The target is an HTH gntR-type domain-containing protein from Actinomycetota: MLDGGFKPGDRLIMDRLADDLGISRTPVRDALQRMQGDGLVEAAPKGYAIRTLTAEDVAAMYEARVPVEGLAARIVAGIAEEARESISTALDCFSGLAEDVPSESFLTNRAFHRSIVSAARNPVLVDCFDAIWGRGLAVLSFAETSRSGDHVEERDEHQRLFMEIMSGDPDRAEAETIAHIHRGAASV

The starting design is a 65-residue minibinder: MSEIKLNRLNRLDAAFTLYRLVKLIIEKRGDMSEEEKKEALKELLEKYRRKVEQINRESEEAERR

Co-folded model of the target and the binder:
Amino acid sequence: MLDGGFKPGDRLIMDRLADDLGISRTPVRDALQRMQGDGLVEAAPKGYAIRTLTAEDVAAMYEARVPVEGLAARIVAGIAEEARESISTALDCFSGLAEDVPSESFLTNRAFHRSIVSAARNPVLVDCFDAIWGRGLAVLSFAETSRSGDHVEERDEHQRLFMEIMSGDPDRAEAETIAHIHRGAASV
Amino acid sequence: MSEIKLNRLNRLDAAFTLYRLVKLIIEKRGDMSEEEKKEALKELLEKYRRKVEQINRESEEAERR
């Protein structure tokens, strides 16, 4: 199992990774190619490297969310009753983070926002969402996390977003979505 | 964005990248039983969580200076 201290910009040497894991190079190369296609690693001479993010890269991730998630929120507000259960379920999972659950808790933030986009029933919007959040998952999931583990403010903000979307008013739903994204960007 | 905060995000991103790489490889191993995969993934997640805590702790110390 690899537990080395890889840093931004470090080279990912396929032969070394394969040796450390006791496997051939093929599954290592396949995983790295997939991750490069998702924007998580960079091509480099003789392999791949761990990317280095600029402040512009981080800002771009938040900026791209606005049109995708904002439009989805408008659509979902128009079908709020039909969408309520699936979004509420995702919100309840997110609420469990306040108890320091030792799981892939960073995925519950994405799952909540994805539940809204999915409810809009436009698979192209879901593809756009997945491209943004796949590329930026660590940033978008961890930038807003309290160092003390206190998630009360995060829960209140996501509850507010849920309630505005469930209001049935597309303008309110979009406005709160944009404001939520902007607050997240400012907290980084 | 402050330099300390951007460094924190880059360290978290690098840790996640390595976590995801190893997770993808474990999930596709044909030479491991489902129980062996489950234990390996549990250990990987615990190591990843400790790394995230270390990164956050060190970043907080840097901000206090």
């Amino acid at each position: 199992m690899l537990d080395g201290g890889f840093k931004p910009g470090d080279r990912l040497i396929m032969d070394r990774l394969a040796d450390d894991l006791g496997i051939s190079r093929t599954p290592v190369r396949d995983a790295l190619q997939r991750m490069q296609g998702d924007g998580l690693v960079e091509a480099a001479p003789k392999g791949y490297a761990i990317r280095t993010l600029t402040a512009e890269d981080v800002a771009a991730m938040y900026e791209a969310r606005v049109p995708v998630e904002g439009l989805a929120a408008r659509i979902v507000a128009g079908i709020a009753e039909e969408a309520r259960e699936s979004i509420s379920t995702a919100l309840d999972c997110f609420s469990g983070l306040a108890e320091d659950v030792p799981s892939e808790s960073f995925l519950t933030n994405r799952a909540f926002h994805r539940s809204i986009v999915s409810a809009a029933r436009n698979p192209v919007l879901v593809d756009c969402f997945d491209a943004i959040w796949g590329r930026g998952l660590a940033v978008l999931s961890f930038a807003e996390t309290s160092r003390s583990g206190d998630h009360v403010e995060e829960r209140d903000e996501h509850q507010r977003l849920f309630m505005e979307i469930m209001s049935g008013d597309p303008d309110r739903a979009e406005a709160e979505t944009i404001a939520h994204i902007h607050r997240g960007a400012a907290s980084v | 964005m402050s330099e300390i905060k951007l460094n924190r995000l880059n360290r978290l991103d690098a840790a996640f990248t390595l976590y995801r790489l190893v997770k993808l490889i474990i999930e596709k191993r044909g030479d491991m039983s489902e129980e062996e995969k489950k234990e390996a993934l549990k250990e990987l997640l615990e190591k990843y969580r400790r790394k995230v805590e270390q990164i956050n702790r060190e970043s907080e110390e840097a901000e206090r200076r």

The binder's first helix lies across a largely hydrophobic site, running from the target's V58 and V188, past L53 and the charged R51, to L17, L32 and M35. Its second helix sits near the target's F106 and F142. All structures and binding outcomes here are computed from a model of the interface, and none is measured.

## Design 1: positions 6 and 49

Q: What does L6Y+R49K do to the starting design?

A: Predicted affinity is much lower. Binder L6 rests against the target's T54, and tyrosine reaches further, to A55 and V58. K49 forms a salt bridge with target D100, where arginine only grazed S103. But binder M1 and L9 lose target V58, and binder D13 loses its salt bridge to R51. The ring may be displacing its neighbours, though this pair cannot separate the two edits.

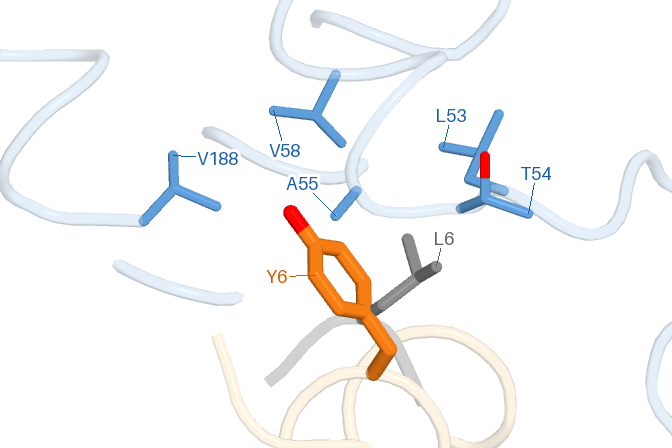
L6Y beside target T54, A55 and V58, with the old side chain gray, the new one orange and target residues blue. The close-ups each come from a single predicted structure, whose polar contacts are dashed; a bond that most other predictions lack is treated as absent in the text.

## Design 2: position 10

Q: How does N10Y, in the first helix, fare?

A: It is predicted to bind far more weakly. Binder N10 fits against the target's P8 and L53 and hydrogen-bonds to the L53 backbone. With tyrosine, the model cannot place the binder reliably, so there are no new contacts to interpret. A large ring probably cannot reproduce the short amide's fit.

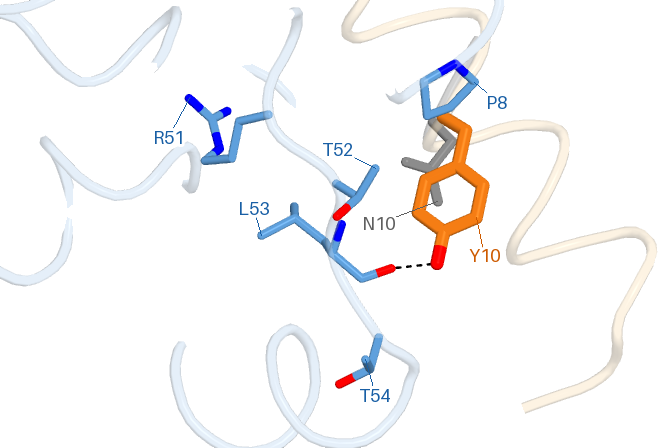
N10Y with target P8, T52 and L53.

## Design 3: positions 18 and 19

Q: What happens with L18A+Y19W?

A: Predicted affinity is about the same. Alanine still touches the target's F6, as leucine did. Tryptophan gives up binder Y19's hydrogen bond to target E104 and finds no lasting partner. Unless the edits offset each other, neither the leucine's bulk nor that bond seems essential.

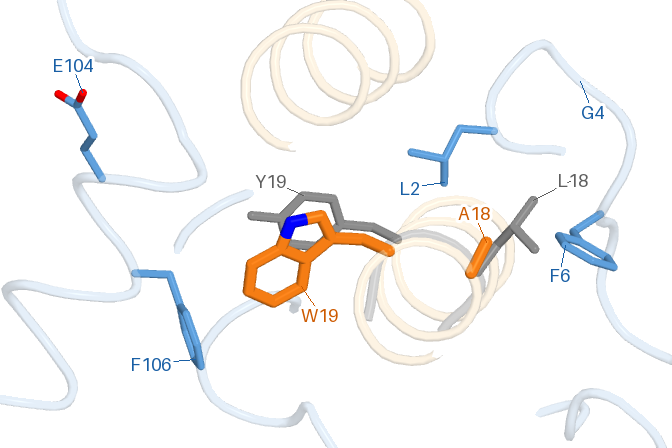
L18A+Y19W with target F6 and E104.

## Design 4: position 6

Q: What about L6Y on its own?

A: Predicted affinity is again much lower, so this edit needs no help from R49K to do harm. Tyrosine once more extends from the target's T54 to A55 and V58, while binder M1 and L9 lose V58 and binder D13 loses L53. The likely lesson is that a bigger side chain can gain contacts at the expense of better-placed neighbours.

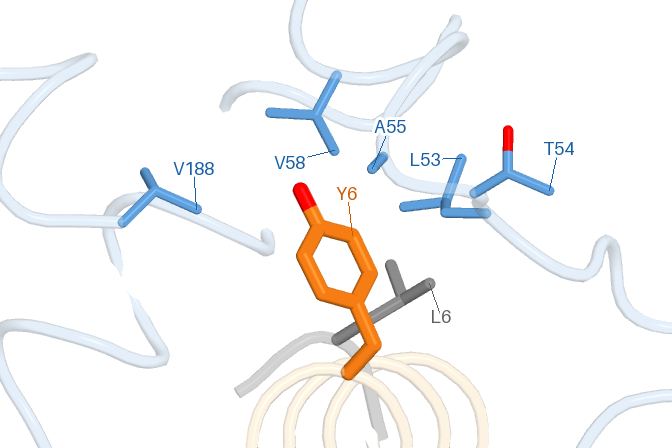
L6Y with target T54, A55 and V58.

## Design 5: positions 28 and 60

Q: Does K28I+E60D change anything?

A: The pair leaves predicted affinity essentially unchanged. Binder K28 sits near the target's R34, positive beside positive, and isoleucine replaces that pairing with contacts to P27, D30 and A31. D60 forms a salt bridge with target R147, which glutamate simply leaned against. Both look helpful, but losses elsewhere, including binder L9 with V58 and F16 with F106, may cancel them.

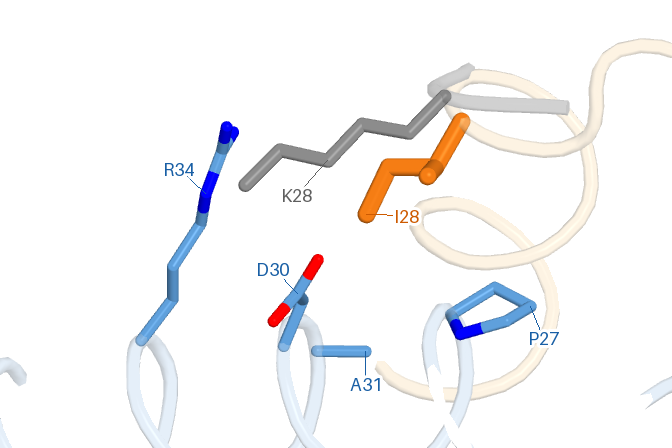
K28I with target P27, D30, A31 and R34.

## Design 6: position 45

Q: What does L45D do in the second helix?

A: The design is predicted to bind about as tightly as before. Binder L45 lies against the target's S103 and E104, whereas aspartate only brushes S103. Shedding that contact and adding a charge costs little, which suggests a forgiving edge of the interface.

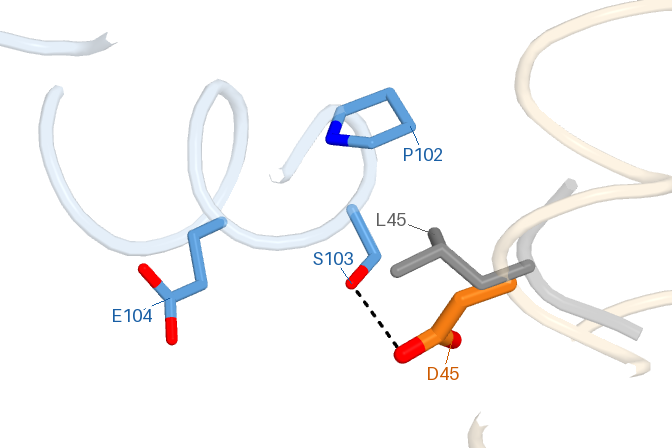
L45D with target S103 and E104.

## Design 7: position 24

Q: How does L24M compare?

A: Predicted affinity holds steady. Binder L24 touches the target's M35, and the longer, flexible methionine also reaches A31 and R34. Meanwhile binder R29 loses its hydrogen bond to the backbone of target L21. Methionine appears to fit without offering a net advantage.

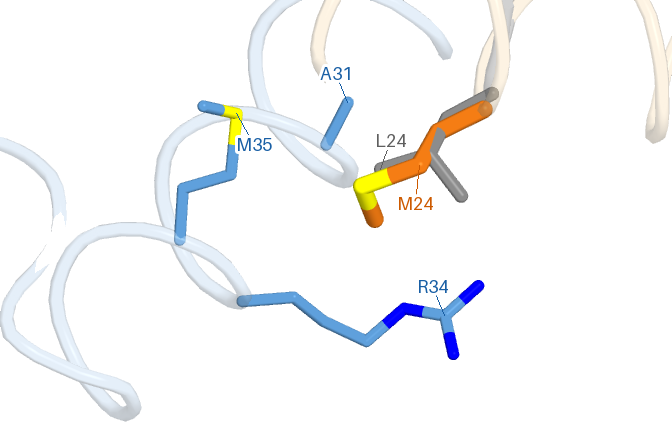
L24M with target A31, R34 and M35.

## Design 8: position 18

Q: What is the effect of L18T?

A: There is no appreciable change in predicted affinity. Threonine keeps leucine's contact with the target's F6, adds G5 and hydrogen-bonds to the F6 backbone. A polar group has to shed water to make such a bond, which may be why it brings no gain. The starting design remains the running best.

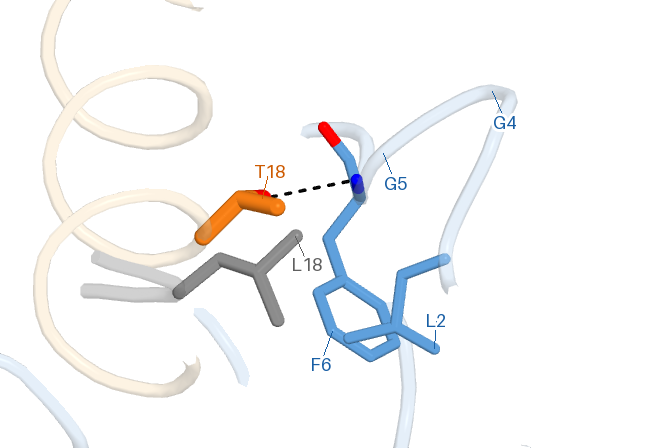
L18T with target G5 and F6.

## Design 9: positions 5 and 21

Q: Where does K5L+L21P lead?

A: This design is predicted to bind more weakly. L5 keeps lysine's contact with the target's V188 and adds F142. Binder L21 nestles among target L17, A31, L32 and M35, and proline retains only A31 and M35. The binder shifts, and its D13 loses both R51 and L53. Proline lacks the backbone NH that a helix relies on, making it the likelier cause, but the edits are not isolated.

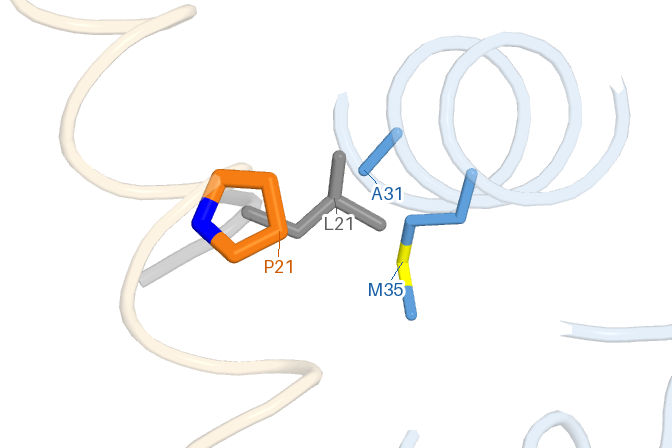
L21P with target A31 and M35, the old binder laid onto the new pose.

## Design 10: position 9

Q: How does the binder respond to L9K?

A: Its predicted affinity is far lower. Binder L9 sits against the target's V58 and V188. Lysine keeps V188 but trades V58 for L140, while binder M1 loses V58, N10 loses its packing with L53 and D13 loses the R51 salt bridge. A charge among these hydrophobic residues probably unsettles this whole stretch of helix.

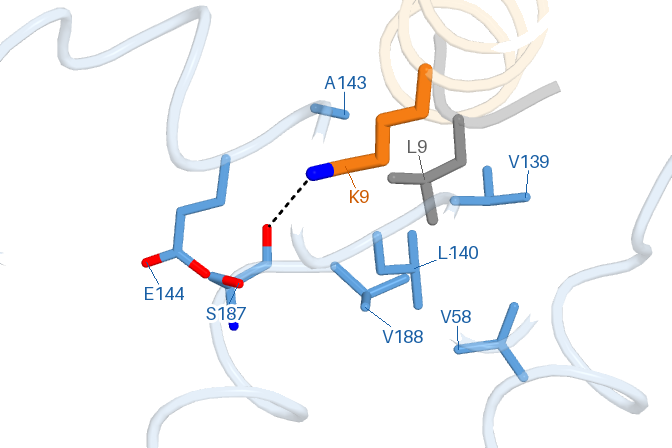
L9K with target V58, L140 and V188.

## Design 11: position 20

Q: What comes of R20V?

A: Predicted affinity is higher, and this becomes the running best. Binder R20 makes only glancing contact with the target's M35, D38 and L40, while valine settles against M35 and L40. A compact nonpolar group plausibly suits those two better than a long, charged one. Nearby contacts rearrange too, with binder T17 gaining target I50 and binder L24 gaining A31.

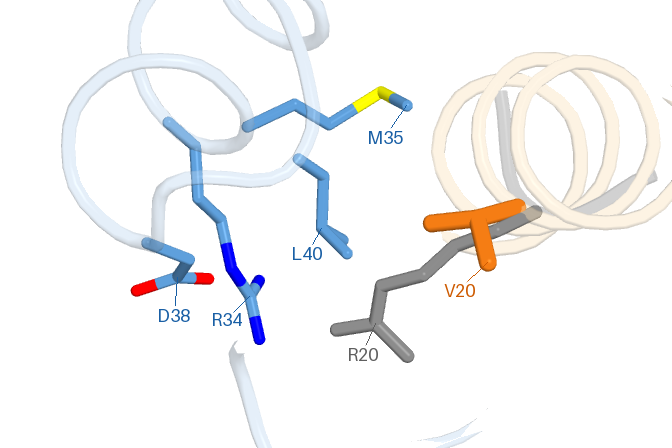
R20V with target M35, D38 and L40.

## Design 12: position 12

Q: With R20V carried forward, what does L12M do?

A: Predicted affinity stays level with the running best. In that design, binder L12 just skims the target's A138 and F142, and methionine makes no consistent contact. There seems to be little here to lose.

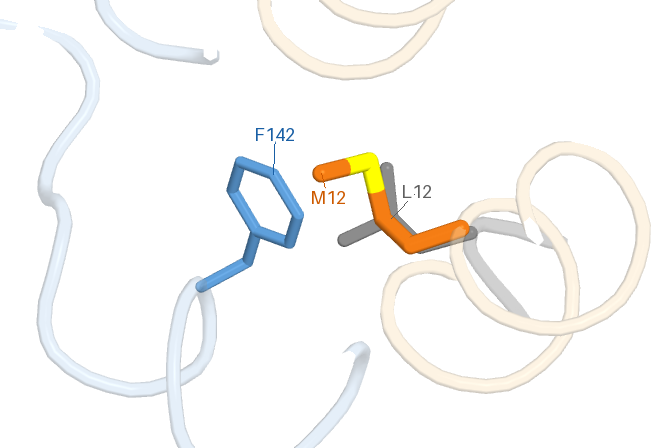
L12M with target F142.

## Design 13: position 24

Q: How does L24F do on the same background?

A: It is predicted to bind more weakly. Binder L24 now touches the target's A31, R34 and M35. Phenylalanine keeps R34 and M35 but loses A31, and binder V52 parts from target F142. Since methionine was tolerated earlier, the trouble may be the ring's width and rigidity.

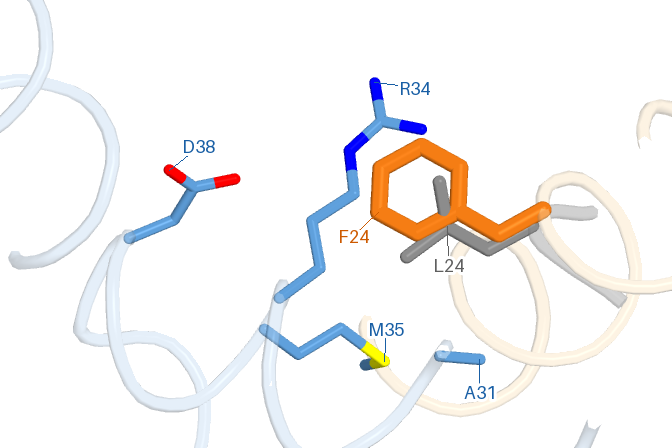
L24F with target A31, R34 and M35.

## Design 14: positions 18 and 49

Q: What does L18I+R49I do alongside R20V?

A: The design is predicted to bind more tightly and becomes the running best. I18 keeps leucine's contacts with the target's L2 and F6 and adds target M1. I49 lies against target P102, as arginine did, but without a charge. Both edits put a branched hydrophobic group beside nonpolar partners, and neither can take the credit alone.

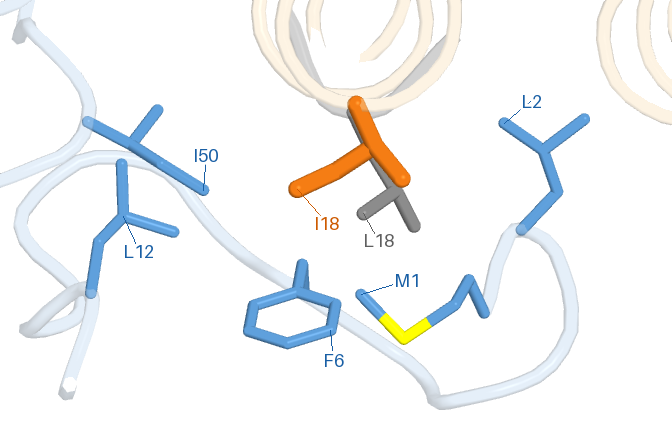
L18I with target M1, L2 and F6.

## Design 15: positions 24 and 46

Q: Building on L18I+R20V+R49I, what about L24I+E46G?

A: Predicted affinity hardly moves. Isoleucine meets the target's A31, R34 and M35 just as leucine does, consistent with position 24 accepting aliphatic side chains. Binder position 46 is only marginally in contact with target P102, whether it holds glutamate or glycine.

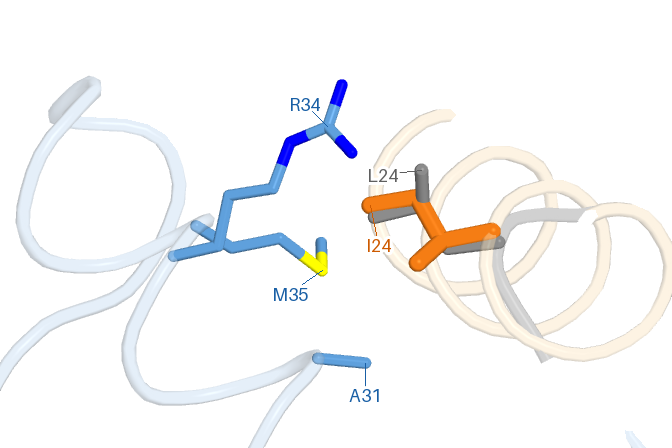
L24I with target A31, R34 and M35.

## Design 16: position 60

Q: What does E60D do by itself to the running best?

A: It makes no real difference to predicted affinity. Either acid only grazes the target's R147, and the salt bridge from design 5 does not reappear. Binder R8 and N56 pick up contacts with target S146, without evident benefit.

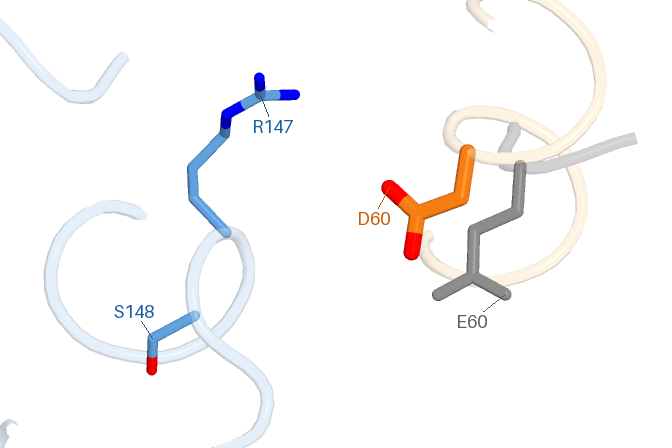
E60D with target R147 and S148.

## What this target wants

The best design overall is design 14, carrying L18I+R20V+R49I. Its modelled interface is confident, and its predicted affinity is far higher than the starting design's.

Its sequence is: MSEIKLNRLNRLDAAFTIYVLVKLIIEKRGDMSEEEKKEALKELLEKYIRKVEQINRESEEAERR

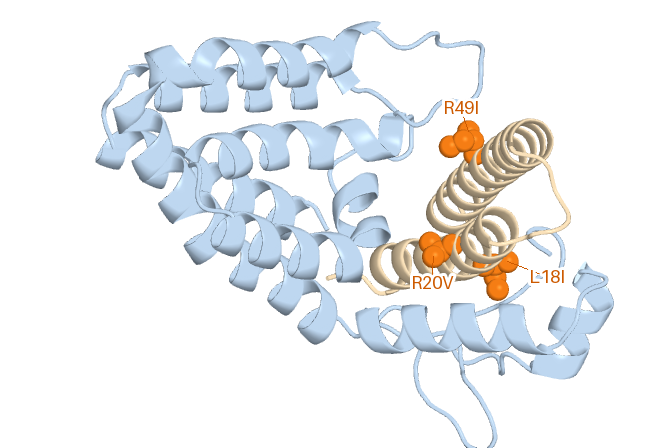
The final complex, with the target pale blue, the binder pale orange and side chains that differ from the start as orange spheres.

The predictions favor preserving the early part of the binder's first helix: leucine at 6 against the target's T54 and A55, leucine at 9 against V58 and V188, and asparagine at 10 bonded to the L53 backbone. Binder D13 keeps its salt bridge to R51, though it was never edited.

Further along, they favor moderate-sized hydrophobic side chains: valine at binder position 20 against the target's M35, leucine at 21 among L17, L32 and M35, and leucine, isoleucine or methionine at 24. Isoleucines at 18 and 49, facing the target's N-terminal loop and P102 respectively, are favored as a pair. Binder F16, Y48 and V52, also unedited, cover the target's F106, L137, A138 and F142 between them.

The predictions argue against tyrosine at binder positions 6 and 10, phenylalanine at 24, lysine at 9 and probably proline at 21. The edits tried at 12, 19, 28, 45, 46 and 60 matter little, and a new hydrogen bond or salt bridge does not by itself mean higher predicted affinity.